The binder covers a mostly helical surface of a HEAT repeat domain-containing protein from Cyclobacteriaceae. An exposed phenylalanine and a threonine lie among charged side chains, with a stretch of loop and backbone on one side and an acidic, partly hydrophobic edge on the other. All structures and binding effects described here are computed predictions, and none is an experimental measurement.

Target sequence: MQEETQKLFDKISDPKEKEAFYFADKLGKINTEEVRDKLIELVKGDNWEVAYLACRALSRTNFNKESLDAIFSVIHDRKNKNHQGAFVQILEEFDLSDSFVDIFKIYLFGNFKAETLAKVYLDTEEFELTPRTLRKATKHWNHYLHNPEDEGSVAIKKAEVEPMLEEIKALFEEE

The starting design is a 74-residue minibinder: NDLSEEEKQELLAKLYKLLFKEEDEGAEVTEEEIKTIKELIKLLARQGVIDPGLVARMNKRVKSLEKAVEERKQ

Backbone model:
């Protein structure tokens, strides 16, 4: 059993393995804390292709929050900028209801593919929003306004972000 | 000259494949591919497939790709 599990880890770490996704899915279906913790270690590792396969395996587990914590830490790490979009793509496999601030940060600061996908999530996902969510999002928005990537993007993002934040604010106001 | 919904989705997928090529394939976008990107952005914007915010972001990406091509020539 433990030996059989290690063989699956060996398969997803092998660059010559042609069925890597199949083995990643089998790993995730084991659904134990031991497998989860090893997968998270691989997500945070230096090999982005193995990290991506580990994210896919995590999407087959029941450990949604722990998985997302690890995946977002990789997405937000500047060393992973060149592959950021792949990690953002896999987010569709997870429950993003508690992830508004992380997705919003990707929209503001991500590379082209990551930002494009994050906007789709912001437009389509159902988020659990709280006053703390709004405060954190507003903090990141103010940071973006002080450090914009370029002047051309500021006007477009203002037109999208300011109505969004006002709608969220309205959810918490009493008449 | 109206496109079918299937044609719109095929062209949108082609546009994204080109715009994501550097990240997804690790390969440079060519001058001919940049020309195709520009034509697809114009066409799909006119057909209402992509909104002005997305057009602005895609045009920013095109400028970056054009700069990379010019640097290769030097």
């Amino acid at each position: 059993m433990q030996e059989e599990t290690q063989k699956l880890f060996d398969k997803i770490s092998d660059p010559k393995e042609k069925e890597a996704f199949y083995f990643a899915d089998k790993l995730g279906k084991i659904n134990t804390e031991e497998v989860r913790d090893k997968l998270i270690e691989l997500v945070k590792g230096d090999n982005w292709e193995v990290a991506y396969l580990a994210c896919r395996a995590l999407s087959r587990t029941n450990f949604n929050k722990e998985s997302l914590d690890a995946i977002f830490s990789v997405i937000h790490d500047r060393k992973n900028k060149n592959h950021q979009g792949a990690f953002v793509q896999i987010l569709e496999e997870f429950d993003l209801s508690d992830s508004f601030v992380d997705i919003f940060k990707i929209y503001l600061f991500g590379n082209f593919k990551a930002e494009t996908l994050a906007k789709v999530y912001l437009d389509t996902e159902e988020f659990e929003l709280t006053p703390r969510t709004l405060r954190k999002a507003t903090k990141h928005w103010n940071h973006y306004l002080h450090n914009p990537e370029d002047e051309g993007s500021v006007a477009i993002k203002k037109a999208e972000v300011e109505p969004m934040l006002e709608e969220i604010k309205a959810l918490f106001e009493e008449e | 000259n109206d496109l079918s919904e299937e044609e719109k989705q095929e062209l949108l997928a082609k546009l994204y494949k080109l715009l994501f090529k550097e990240e997804d394939e690790g390969a440079e976008v060519t001058e001919e591919e940049i020309k195709t990107i520009k034509e697809l952005i114009k066409l799909l914007a006119r057909q209402g497939v992509i909104d002005p915010g997305l057009v602005a972001r895609m045009n920013k990406r095109v400028k970056s790709l054009e700069k990379a091509v010019e640097e290769r020539k030097q």

From the binder's first helix, Y16, L19 and F20 rest against the target's F112, K113 and T116, while E23 reaches the target segment from N82 to A86 and D24 pairs with target K113. From the third helix, A56, R57, K60 and R61 meet the target's I156, E115, D150 and F112, respectively. Each candidate mutates the running best, initially this starting design, and is compared with it.

R61L is strongly disfavored by the calculation. Leucine in the binder's third helix still packs against target F112, as arginine does, so the contacts do not explain the drop. One possibility is that a branched, purely aliphatic side chain is a poor substitute for arginine's flat, polar end.

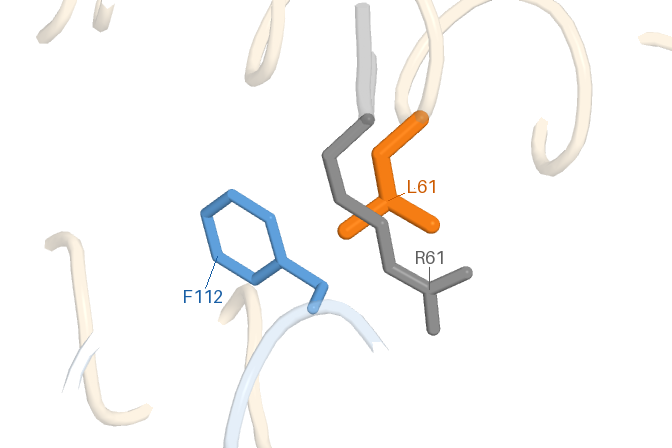
R61L beside target F112, with the old side chain in gray, the new one in orange and target residues in blue. Dashes in these pictures mark polar contacts in a single prediction; a bond that most other predictions lack is treated as absent in the text.

E23W ranks far lower than the starting design. The binder's glutamate lies against target N82, H83 and K113, and hydrogen bonds to N111 and the backbone of Q84, G85 and A86. With tryptophan, the model cannot place the binder with confidence. A bulky indole probably neither fits this polar site nor replaces the carboxylate as an acceptor.

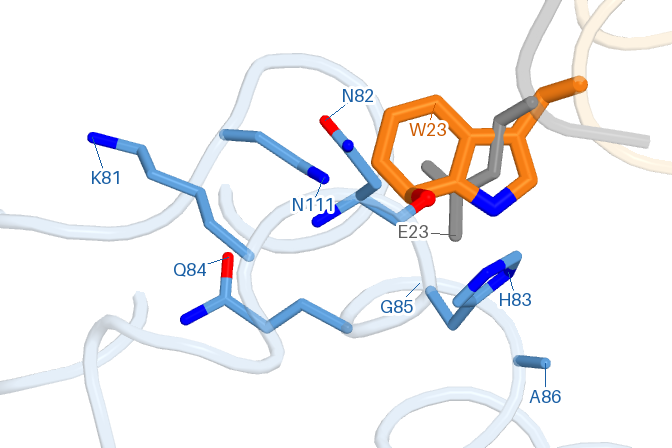
E23W with target K81 through A86 and N111.

R61H is expected to enhance affinity and becomes the running best. Histidine keeps the same partner, target F112. Since leucine also reaches that ring, contact alone is not the explanation. A flat side chain with polar atoms may suit the spot, and histidine offers this with less flexibility than arginine.

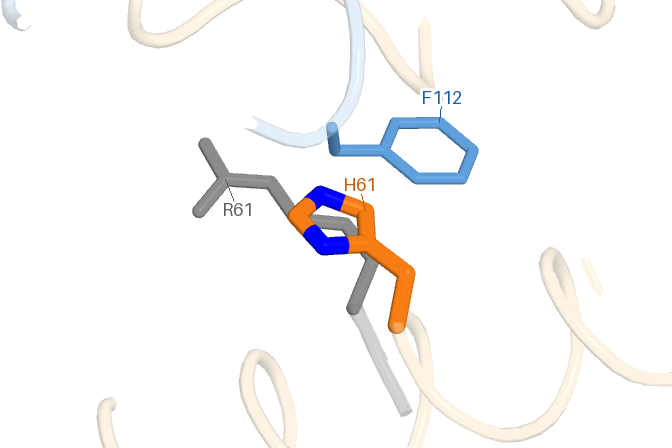
R61H next to target F112.

With A68G, the ranking is essentially unchanged. This position lies farther along the binder's third helix, and neither residue makes a lasting contact with the target. Glycine generally weakens helices, but no such cost shows here, and alanine stays.

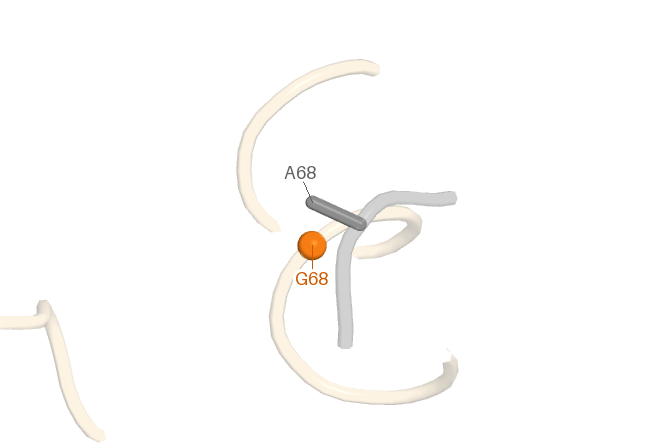
A68G, with no target residue near enough to be drawn.

The calculation disfavors L54I. Leucine, in the binder's third helix, only grazes target T116 and E160, and isoleucine has no consistent contact. Binder D51 also loses its proximity to target E160, though separating those like charges should help if anything. Isoleucine's branch next to the backbone may be awkward in this part of the helix.

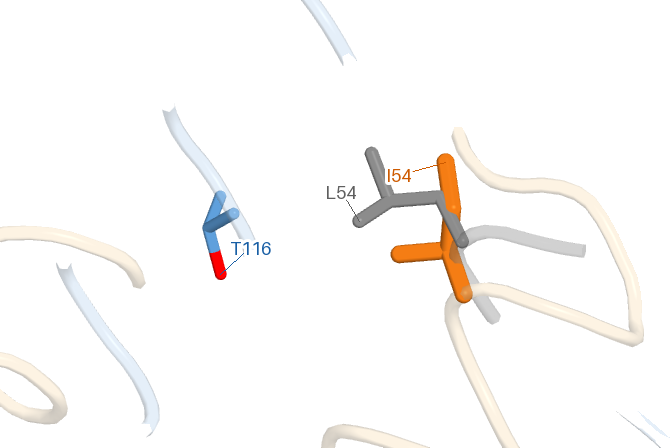
L54I near target T116.

F20W makes no appreciable difference to the ranking. Phenylalanine in the binder's first helix lies across target F112, K113 and T116. Tryptophan keeps these and extends to L117, while binder R57 gains packing against target E115. The site seems to have room for a larger aromatic ring without rewarding it, so F20 remains.

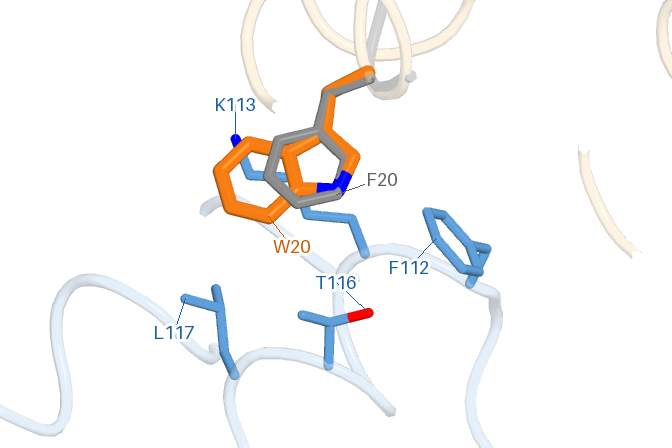
F20W against target F112, K113, T116 and L117.

M58Y is expected to reduce affinity. Methionine in the binder's third helix only brushes target F112, whereas tyrosine packs against it, but binder R57 loses its contact with target I156. In these surroundings, which include the binder's L54 about a turn away, the ring may be accommodated at the expense of nearby packing.

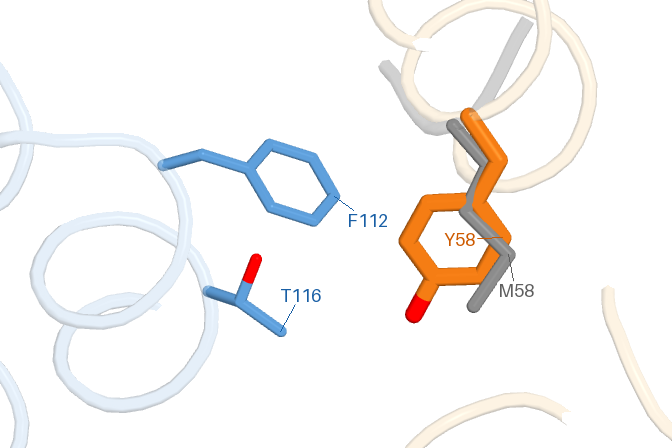
M58Y with target F112 and T116.

E23Q ranks far below the running best. Glutamine still lies against target K113 and makes a hydrogen bond to the backbone of N82, but the bonds to N111 and the Q84 to A86 backbone disappear. Those backbone groups sit at the start of a target helix, where free NH groups commonly welcome a negative charge. Because the two side chains are nearly the same size, the result points to a need for the carboxylate.

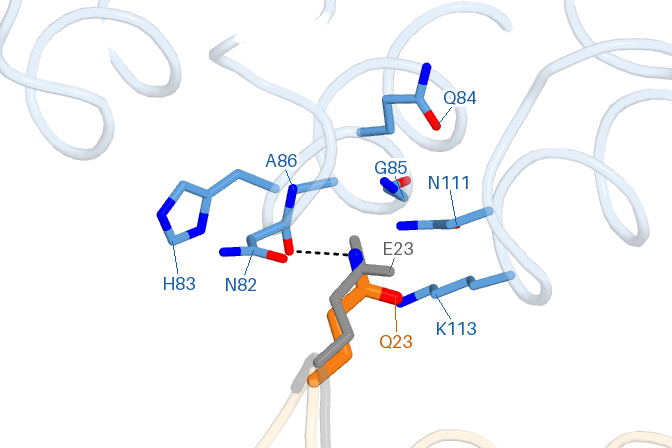
E23Q among target N82 through A86, N111 and K113.

L54A is favored by the calculation and joins R61H in the running best. Alanine makes only a glancing contact with target E160 and none with T116. Elsewhere, binder D24 now packs against target K113 and binder R57 against target K119, although binder D51 comes near the like-charged target D123. Taken with the isoleucine result, this suggests that a small residue lets its neighbors settle against the target.

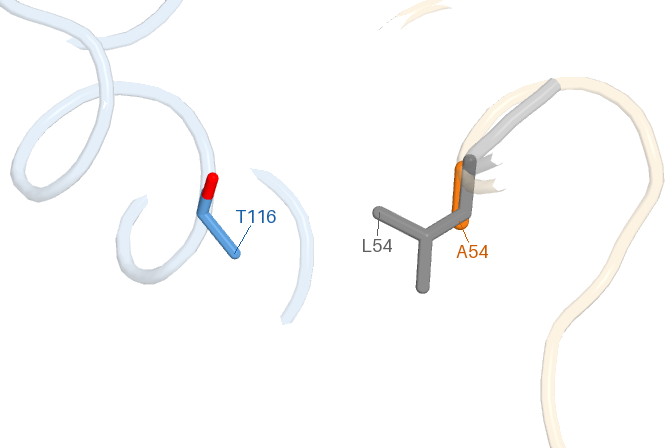
L54A near target T116.

K60F leaves the ranking about where it is. The binder's lysine forms a salt bridge with target D150, packs against G152 and S153, and hydrogen bonds to S153. Phenylalanine trades the polar bonds for packing across those same residues and I156, with small rearrangements around binder D51 and R57. Either the exchange is even or this edge contributes little, and lysine is kept.

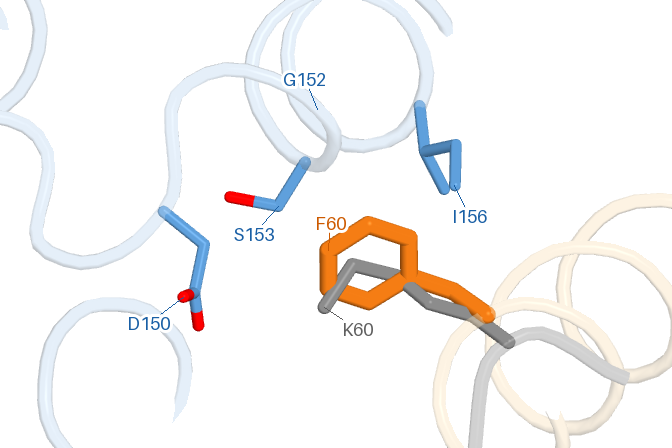
K60F beside target D150, G152, S153 and I156.

M58F ranks higher, and the running best now carries R61H+L54A+M58F. Where methionine scarcely reaches target F112, phenylalanine packs against both F112 and T116. Binder R57 gains packing on target E115, while binder Y16 leaves target T116 and binder K60 loses its hydrogen bond to target S153. The ring plausibly fills out the hydrophobic center. The earlier tyrosine differs both in its hydroxyl and in having L54 nearby, so this comparison cannot say which difference matters.

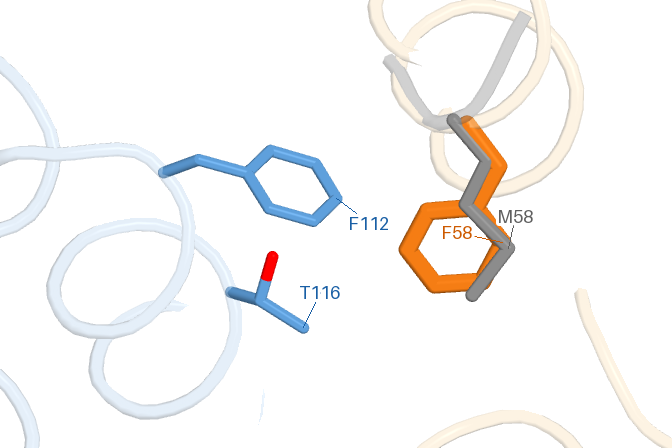
M58F against target F112 and T116.

The calculation is indifferent to H61Y. Tyrosine packs on target F112 just as histidine does. Added contacts from binder E23 to the target A86 backbone, binder R57 to target E115 and binder K60 to target I156 bring no clear gain. The result fits a preference for a polar aromatic ring at this position, and histidine stays.

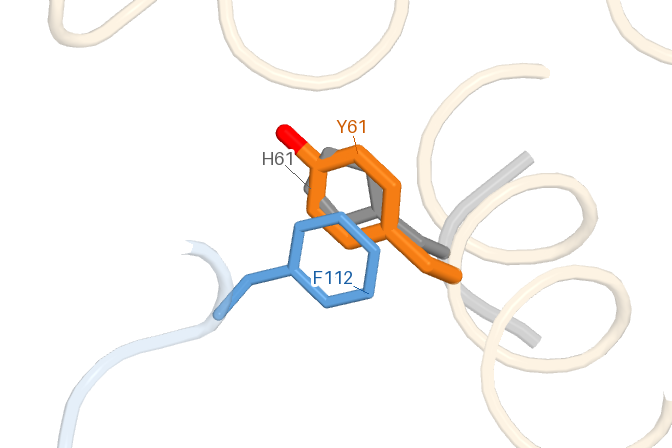
H61Y next to target F112.

E23Q, tried again on the current running best, is expected to reduce affinity. Glutamine retains only the packing against target K113, giving up N82 and H83 along with the hydrogen bonds to N111 and the backbone of Q84 and G85. Binder R57 gains a salt bridge to target E115. The penalty is milder than before, but the improved third helix apparently cannot make up for the missing carboxylate.

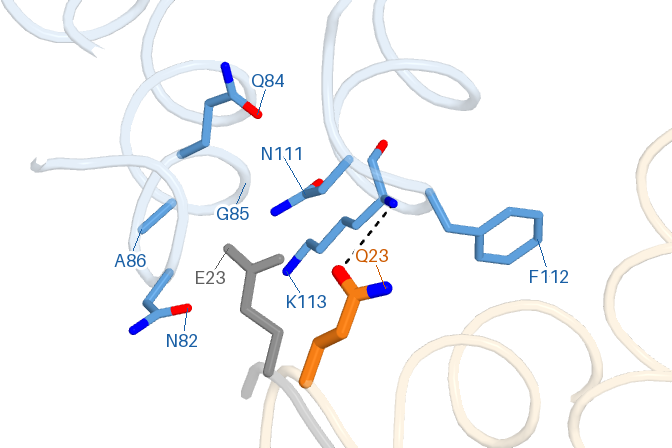
E23Q with target N82, Q84 through A86 and N111 through K113.

F58Y ranks level with the running best, so phenylalanine is retained. Both rings pack against target F112 and T116, and with tyrosine the binder's Y16, R57 and K60 add contacts to the target's T116, E115 and I156, respectively. The hydroxyl is therefore tolerated here, although M58Y is disfavored in the earlier design. L54A is the only other sequence difference between the two tyrosine candidates, which suggests that the smaller neighbor makes room for the ring.

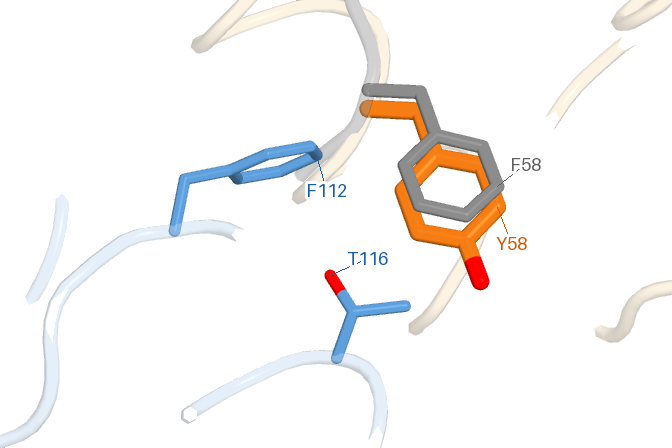
F58Y against target F112 and T116.

For D24K, the expected reduction in affinity is large. Aspartate in the binder's first helix packs against target K113 and forms a salt bridge with it, whereas lysine finds no stable partner. Binder E23 takes up a salt bridge with K113 but loses its packing on target N82 and H83. Reversing the charge probably both repels the target lysine and unsettles the neighboring glutamate.

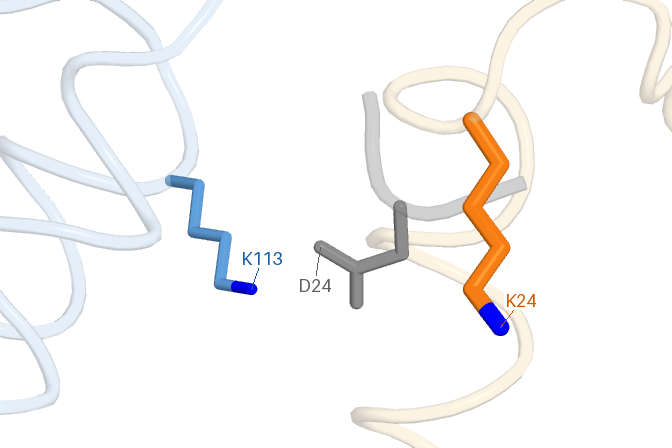
D24K near target K113.

K60Q has no clear effect on predicted affinity. Glutamine gives up the salt bridge to target D150, keeps the contact with G152 and adds I156, while binder R57 shifts from packing on target E115 to a salt bridge with it. As with phenylalanine, the positive charge appears dispensable, and the running best is unchanged.

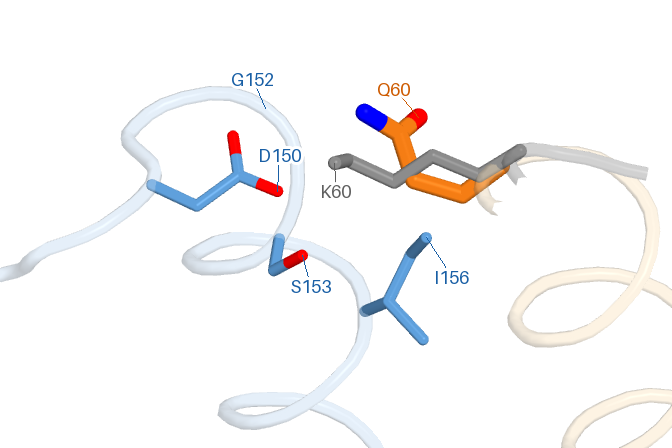
K60Q beside target D150, G152, S153 and I156.

K60A is likewise neutral in the calculation and is not carried forward. Alanine loses target D150 and G152 and merely skims I156, while binder E23 and R57 gain polar contacts to target A86 and E115. With aromatic, polar and small replacements all tolerated, the simplest reading is that this side chain contributes little. An exposed salt bridge can gain little over contact with water.

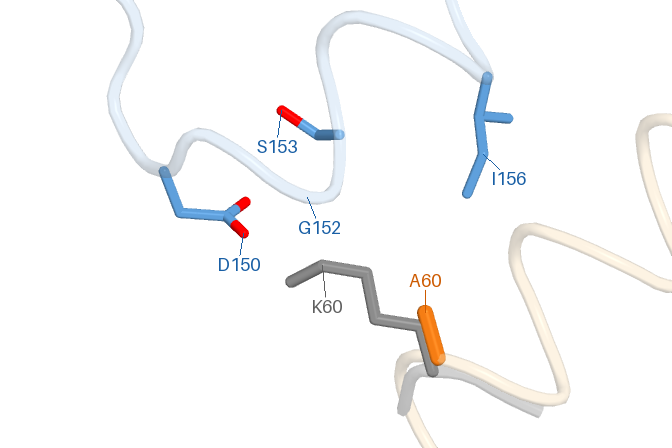
K60A with target D150, G152, S153 and I156.

D24Y is heavily disfavored. The aspartate's packing and salt bridge with target K113 give way to a complex with no reliable predicted arrangement, so no new contacts can be assigned. Lysine and tyrosine both remove a short acidic side chain and add bulk, and either change could contribute to their penalties.

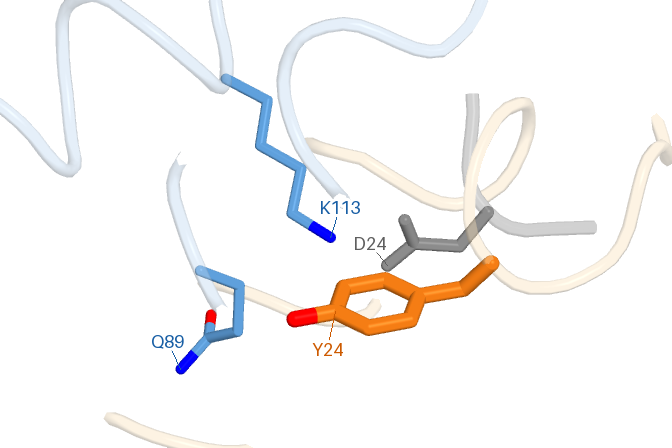
D24Y, laid onto the earlier design's pose, with target Q89 and K113.

The best design overall is R61H+L54A+M58F, which ranks far higher than the starting design and has a confidently predicted interface.

Its sequence is: NDLSEEEKQELLAKLYKLLFKEEDEGAEVTEEEIKTIKELIKLLARQGVIDPGAVARFNKHVKSLEKAVEERKQ

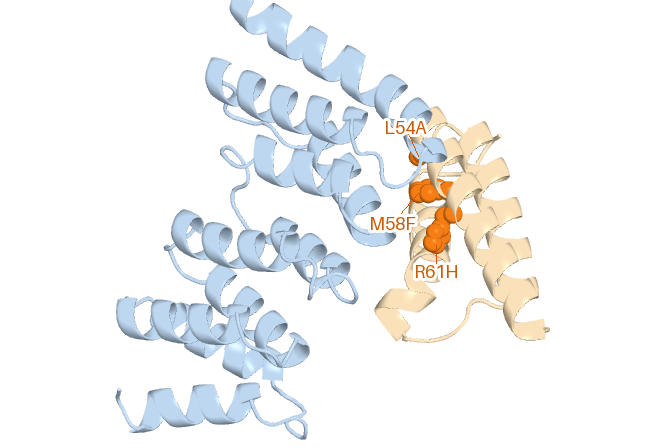
The whole final complex, with the target in pale blue, the binder in pale orange and the side chains that differ from the start as orange spheres.

The predictions favor a binder that places an acidic pair beside a largely aromatic cluster. Binder E23 supplies a carboxylate to target N111 and the backbone of Q84 and G85, and binder D24 pairs with target K113. Every replacement tried at these positions ranks lower, so neutralizing, reversing or enlarging them is best avoided.

Around target F112 and T116, the binder presents L19, F20, F58 and H61. Phenylalanine and tryptophan rank alike at binder position 20. Position 58 favors phenylalanine or tyrosine when position 54 is alanine, and position 54 itself does better small than as leucine or isoleucine. Position 61 favors a polar ring, histidine or tyrosine, and strongly disfavors leucine.

Binder position 60 accepts varied side chains despite its salt bridge to target D150, and position 68 tolerates glycine. Binder L19, A56 and R57 contact the target but are untested, as is D51, which remains near the like charges of target D123 and E160. The clearest predicted requirements are to keep E23 and D24, surround target F112 with rings, and leave space at binder position 54.